The target is an HD domain-containing protein.

Target sequence: MSTWARNTARRLLAAELPRRWAHTAGVARRAEHVARVLPAPDRDLLVAAAWLHDIGYAAELADTGLHPLDGARYLRRAGVQDRVCGLVAYHSGAAAVAELTGLAGALREFADNQGRLRDALWYCDMSTGPDGQPTTVQSRLAEIRQRRGPDDPVVRALALNGDERLAAVRRTHRLLRRAF

Starting minibinder sequence: MSSAERKAVIERLRDEHIEFAQEFGLEGGELAFRVEVLMQSLEEAMDEGEDPSAILEKLRRAVAAASSSSSSSEEYAEFLRAVLERLERLLAA

A model of the two together, with the target as the first chain:
Amino acid sequence: MSTWARNTARRLLAAELPRRWAHTAGVARRAEHVARVLPAPDRDLLVAAAWLHDIGYAAELADTGLHPLDGARYLRRAGVQDRVCGLVAYHSGAAAVAELTGLAGALREFADNQGRLRDALWYCDMSTGPDGQPTTVQSRLAEIRQRRGPDDPVVRALALNGDERLAAVRRTHRLLRRAF
Amino acid sequence: MSSAERKAVIERLRDEHIEFAQEFGLEGGELAFRVEVLMQSLEEAMDEGEDPSAILEKLRRAVAAASSSSSSSEEYAEFLRAVLERLERLLAA
């Protein structure tokens, strides 16, 4: 699955959105290390979801303007298993953004499967900078606020999902701390 | 020195490591990720009042692996040894 996911993300992002592609590759590199603390069946799913999480930014896929939803809908049409579609749909607190933009009903087409796999994806995304470099969660959140501005729905959503984002990161770090 | 002050020093060292790893193209490597996780674990130990000795020993092993590995640059090994020395001085008091 993860080979197909990487090739798909490269096709959709690398030429048109090279910065987004660099970020995606960084998230996937972290996912390869983080996967070791997950059950064996979930390891490939994490890496695949990491490669695919931002494909909804691609012009070919953009529809609603909510990239987690646009990406997840594409993946469902492509026959990707529901667990991966749901990981992409709900990544990094997307539900709060959907509420603020009137897309919560559409997002509920996908299941939000809470647990270690979901937390690990959020950890990888939130600890990877916009150019694919490692960063802290605090620096990542500050960068998002500064780049997007206070009126952006992603920034406004942080009032609703900020604690949940930090909790997912902390739960994943505890698993990593035990493993290392 | 308070636990909060020690935590702040560890946070600065972690940022220095991230910057070094990025500058030298090491950020995708297993060793760099392991060092990052261990330094974050030291910060958590400061928050929780935990004895850092076991984490420091794991970090010592990671640094030793960098020094003996053909896959690590000597510049990175020297950087890690300096970070470890600073952490050991910081946490011995």

All structures and effects on binding described here are a computational model's estimates, not measurements.

## Candidate 1: E36W

E36, on the binder's second helix, forms a salt bridge with target R30. When the E36W variant is examined for binding, the prediction is a gain over the starting design.

W36 gives up the salt bridge and rests against target T135. Binder F33 picks up target Y123 and binder I55 reaches target R177, although binder Q40 leaves target H173. A large ring probably suits this site better than an acid, whose exposed salt bridge must compete with water. E36W is kept, and this design becomes the parent for further substitutions.

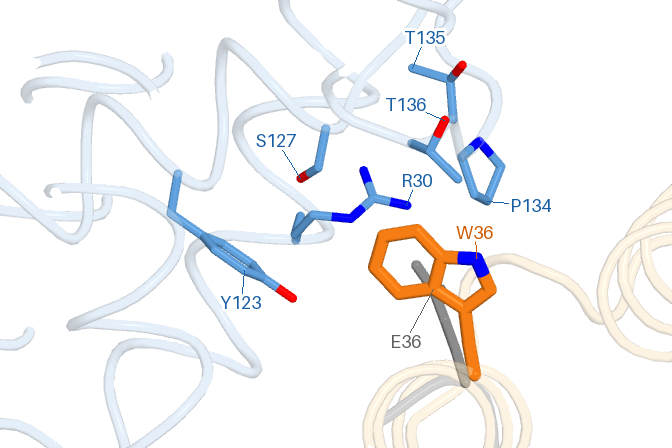
E36W near target R30, Y123 and T135, with the old side chain in gray, the new one in orange and target residues in blue. Each close-up shows one of several predicted models, with close polar atoms joined by dashes; the text goes by what most predictions agree on, which may be fewer bonds.

## Candidate 2: W36D

W36D replaces the tryptophan lying against target T135 with a short acid. Assuming the binder acquires it, the complex is expected to be less stable.

D36 restores the salt bridge with target R30, but the position loses T135, and binder F33 loses target Y123. Charge pairing here seems to be worth less than the ring's packing. The parent keeps W36.

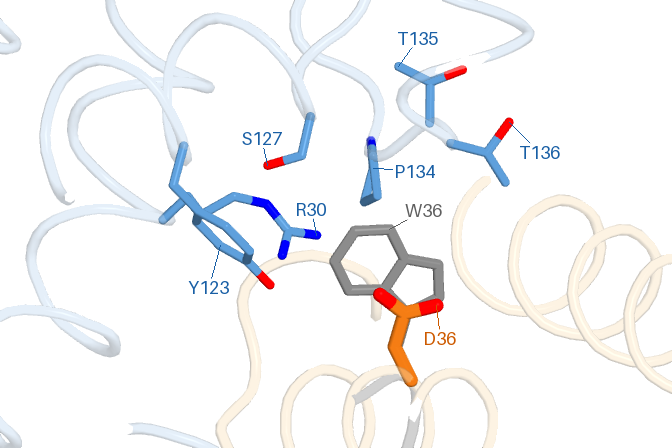
W36D with target R30, Y123 and T135.

## Candidate 3: G29S

Binder G29 sits in a loop and only grazes target H33. The G29S mutant is predicted to bind much as the parent does.

Serine also just brushes H33, so its hydroxyl apparently finds nothing useful to do. The substitution is not kept.

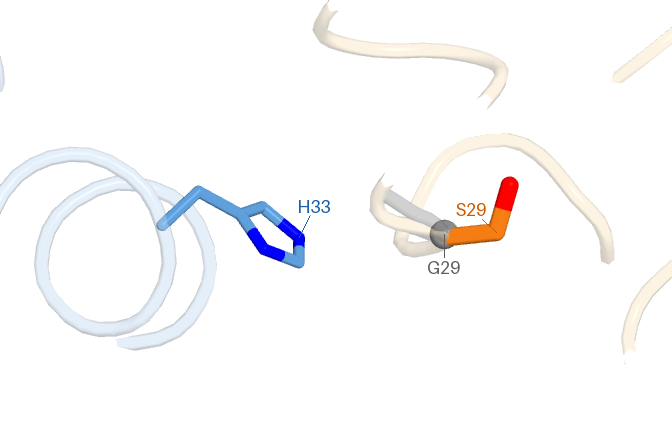
G29S beside target H33.

## Candidate 4: R14Y+V37L+L38V

Binder R14, on the first helix, skims target T136. On the second helix, V37 sits against target L176 and F180, while L38 hardly reaches F180. In predicted binding, R14Y+V37L+L38V makes the binder inferior to the parent.

Y14 settles against T136, L37 keeps valine's partners, and V38 has no lasting contact. Binder F33 loses target Y123, and binder E50 and I55 lose target R177. The extra bulk at position 37 may shift the helix, but the three effects cannot be separated. None of the substitutions is kept.

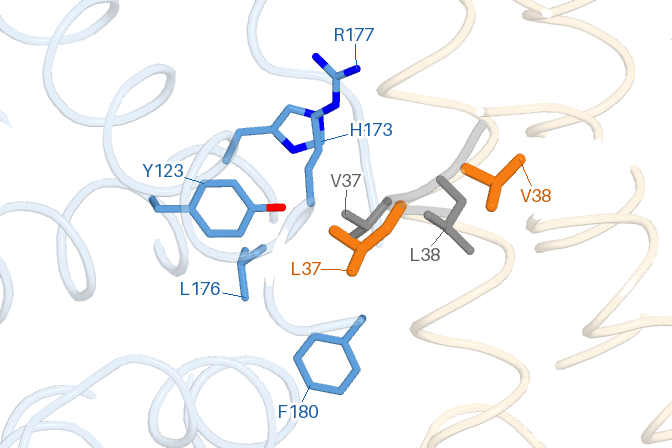
V37L and L38V with target L176, R177 and F180.

## Candidate 5: E27F+E30Y+F33L

In the binder, loop residue E27 touches target P134, and E30 on the second helix grazes target H33. Nearby F33 nestles among target R30, H33, V34, Y123, L176 and F180. Modelled binding of E27F+E30Y+F33L shows a large loss relative to the parent.

F27 spreads across target G132, Q133 and P134, and Y30 meets target H33, R36 and F180, but L33 retains only H33 and F180. The new aromatic contacts may fail to make up for an underfilled pocket, though F33L is not tested alone. The parent stands.

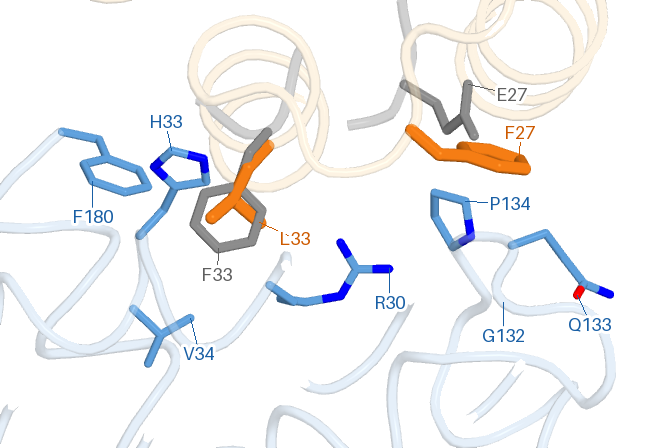
F33L and E27F with target H33, G132, P134 and F180.

## Candidate 6: F33H

F33H changes only the binder ring that lies among target R30, H33, V34, Y123, L176 and F180. With this substitution, the complex is predicted to be less stable.

The binder's new histidine hydrogen-bonds to Y123 but no longer reaches V34 or F180. A smaller, more polar ring probably serves these hydrophobic walls poorly, even with a hydrogen bond in return. F33 stays.

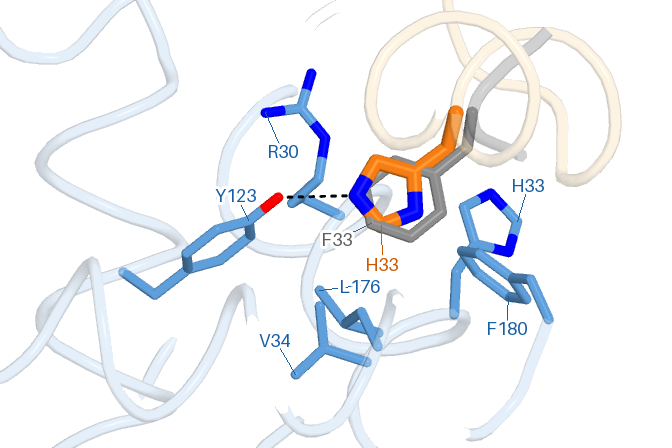
Binder F33H among target V34, Y123, L176 and F180.

## Candidate 7: F33L+W36Q+E50Y

Binder F33 occupies its pocket, W36 lies against target T135, and loop residue E50 forms a salt bridge with target R177. The F33L+W36Q+E50Y mutant is expected to bind far less avidly than the parent.

The model cannot place this binder reliably, so there are no contacts to interpret. Removing the rings at both 33 and 36 is a plausible cause, but an unproven one. The candidate is dropped.

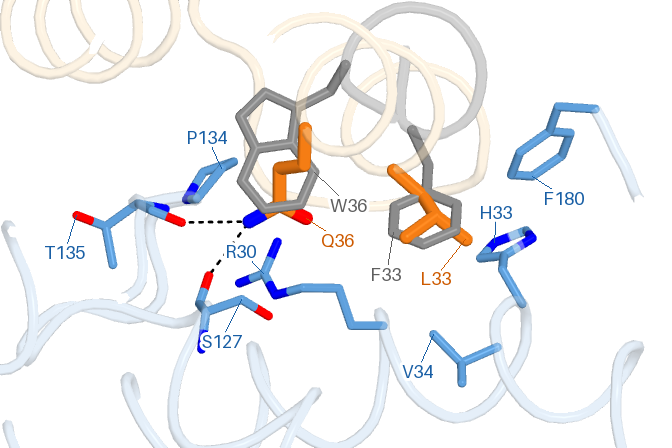
F33L and W36Q with target R30, H33, T135 and F180.

## Candidate 8: H17Q+W36E+V63A

Binder H17 and V63, on the first and third helices, make no persistent contact with the target, while W36 touches target T135. For binding, H17Q+W36E+V63A is computed to leave the design inferior to the parent.

Q17 and A63 stay out of the interface. E36 pairs with target R30 again, and binder I55 loses target R177. Undoing the first candidate's substitution is the likeliest explanation, although the other two could affect the binder's fold. The parent is unchanged.

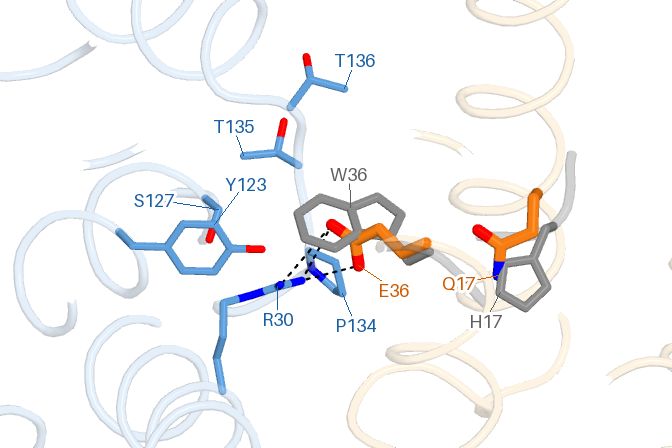
W36E and H17Q, shown with target R30, P134 and T135.

## Candidate 9: I18L

I18, on the binder's first helix, leans on target P134. For the I18L variant, the binding prediction is parity with the parent.

Leucine makes the same contact, which suggests that the proline accepts either branching pattern in a hydrophobic side chain of this size. The parent retains I18.

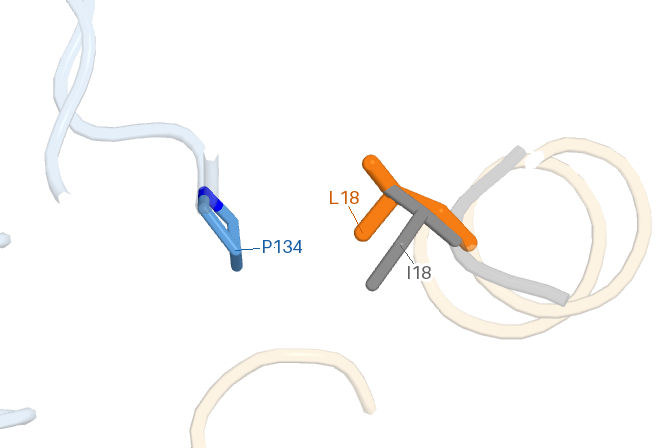
I18L beside target P134.

## Candidate 10: E50Y

E50Y, now on its own, removes the binder acid that pairs with target R177. Once the binder acquires it, the modelled complex is about as stable as before.

Y50 hydrogen-bonds to R177, while binder I55 loses touch with that arginine. One polar contact seems to stand in for another, so E50Y alone is unlikely to explain candidate 7. It is not carried forward.

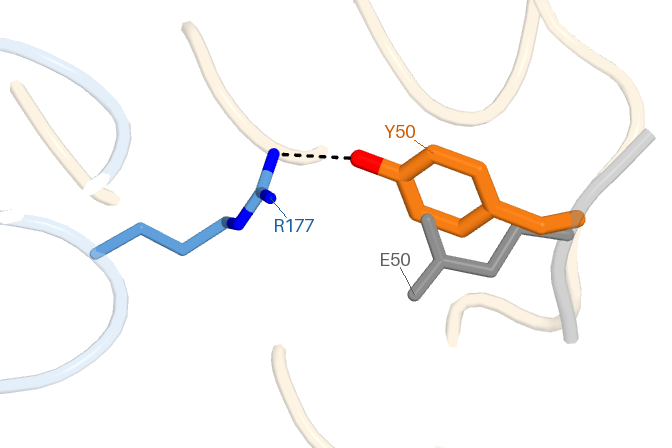
E50Y beside target R177.

## Candidate 11: V37F+S41Q+I55E

Binder V37 touches target L176 and F180. One turn along, S41 hydrogen-bonds to target H173 and lies against target R177, which I55 on the binder's third helix also touches. The V37F+S41Q+I55E mutant is predicted to bind far less avidly than the parent.

F37 adds H173 and R177, and Q41 hydrogen-bonds to R177, but E55 makes no stable contact. Binder F33 loses target V34 and Y123, and binder E44 loses its salt bridge with R177. Larger side chains may prop the helix away from its seat. All three substitutions are discarded.

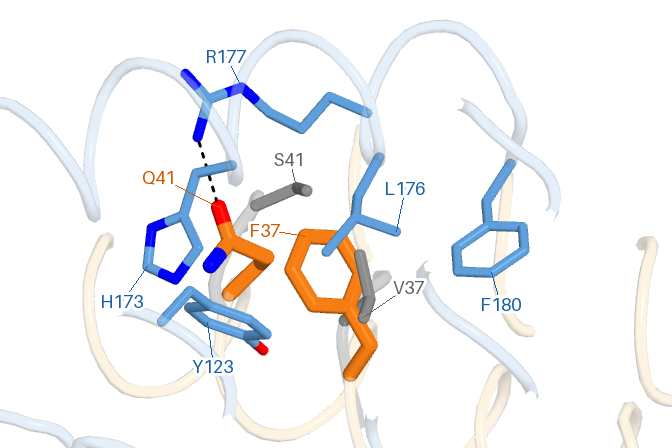
V37F and S41Q with target H173, L176, R177 and F180.

## Candidate 12: G28Y

Binder loop residue G28 hydrogen-bonds through its backbone to target H33. In terms of predicted binding, G28Y puts the binder on par with the parent.

Y28 keeps that bond, lies against target G26, R29 and G132, and hydrogen-bonds to the G132 backbone. The contacts do not explain why these additions bring no gain. G28 remains.

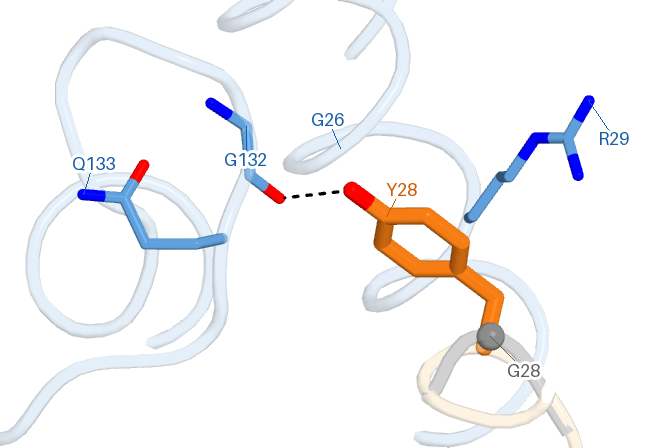
G28Y with target G26, R29 and G132.

## Candidate 13: K58R

K58, on the binder's third helix, rests on target F180 and hydrogen-bonds to the backbone of target R177. Binding computed for K58R comes out level with the parent.

R58 preserves both interactions, though its positive charge sits close to that of R177. Binder L38 gains F180 while binder I55 loses R177, and these small changes may cancel. The substitution is not adopted.

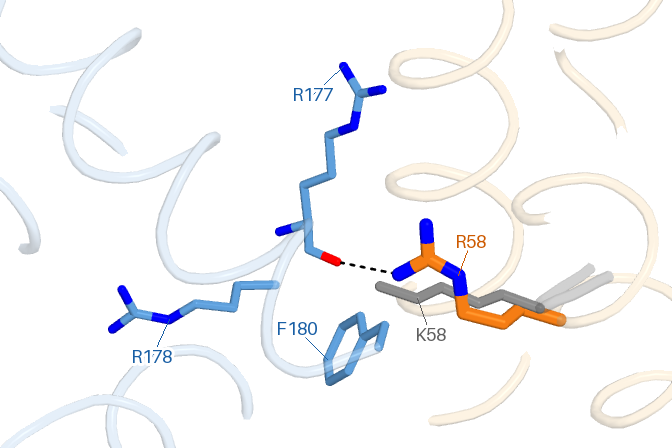
K58R with target R177, R178 and F180.

## Candidate 14: F33E

F33E puts an acid in place of the binder ring surrounded by target R30, H33, V34, Y123, L176 and F180. If the binder takes it on, the complex is expected to be far less stable.

E33 forms a salt bridge with R30 but loses V34, Y123 and L176. Partly burying a charge is costly, and the bridge probably repays neither that cost nor the lost packing. The parent keeps F33.

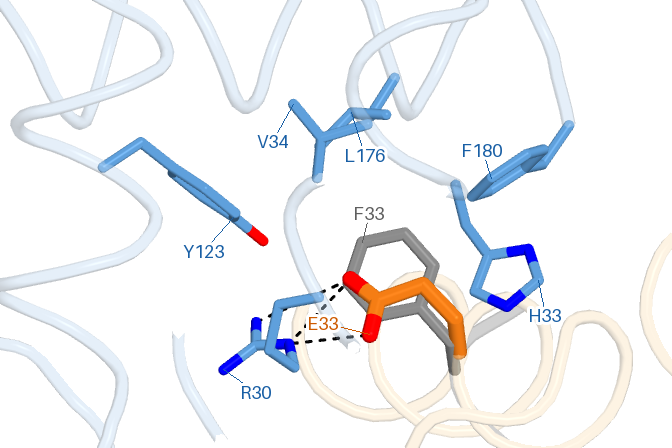
F33E among target R30, V34, Y123 and L176.

## Candidate 15: V37F

V37F enlarges the binder side chain that meets target L176 and F180, this time with no other change. The mutant should, by prediction, bind less avidly than the parent.

F37 also reaches target H173 and R177, but binder S41 loses both, and binder F33 loses target Y123. The ring seems to win contacts at its neighbors' expense. The predicted loss is smaller than in candidate 11, suggesting that S41Q, I55E or both added harm there. V37 stays.

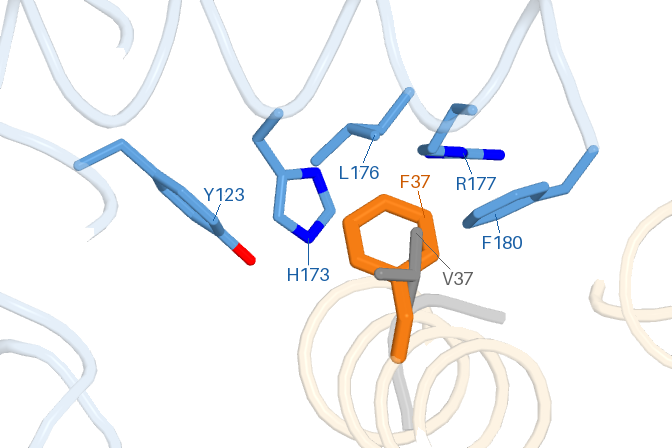
V37F with target Y123, H173, L176, R177 and F180.

## Candidate 16: R34K+M39L+K58L

On the binder's second helix, R34 touches target F180 and M39 has no regular target partner. Binder K58 contacts F180 and the backbone of target R177. In modelled binding, R34K+M39L+K58L makes the binder superior to the parent.

K34 keeps F180, L39 stays out of contact, and L58 lies against both R177 and F180. Binder R14, E30 and V37 gain contacts with target T136, H33 and H173, respectively. Meanwhile binder F33 loses target V34 and F180, and binder S41 loses its hydrogen bond to H173. Leucine may suit the F180 ring and the aliphatic stem of R177, but no single substitution can be credited. All three are kept.

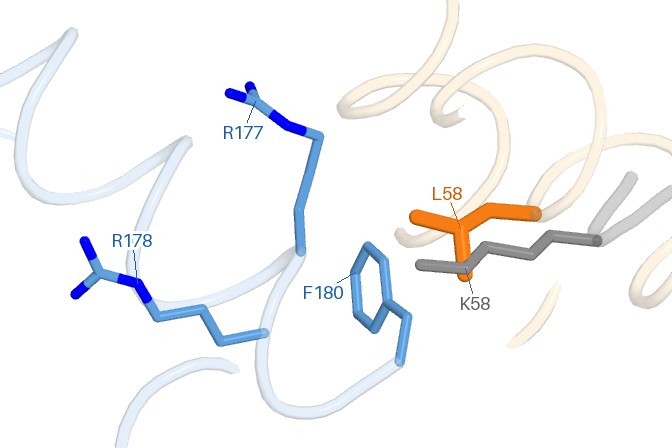
K58L with target R177, R178 and F180.

## What the predictions favor

The best design is candidate 16, which carries R34K+E36W+M39L+K58L and is predicted to bind far better than the starting minibinder.

Final sequence: MSSAERKAVIERLRDEHIEFAQEFGLEGGELAFKVWVLLQSLEEAMDEGEDPSAILELLRRAVAAASSSSSSSEEYAEFLRAVLERLERLLAA

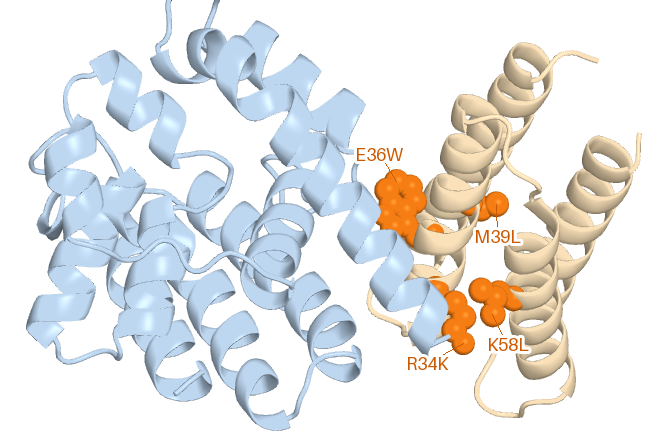
The final complex, with the target in pale blue, the binder in pale orange and side chains that differ from the start as orange spheres.

The predictions favor an interface carried by the binder's second helix. They prefer phenylalanine at position 33, against target H33, Y123 and L176, and tryptophan at 36, over the target loop from P134 to T136. Position 37 does best with a compact valine beside target L176 and F180. Leucine at 58, against target R177 and F180, is favored in company with binder K34 and L39. Binder positions 18, 28, 29 and 50 tolerate the single substitutions tried, without predicted benefit.

The changes to avoid are a polar or charged residue at 33, an acid at 36 and extra bulk at 37. In particular, the predictions argue against trading either aromatic ring for a salt bridge with target R30.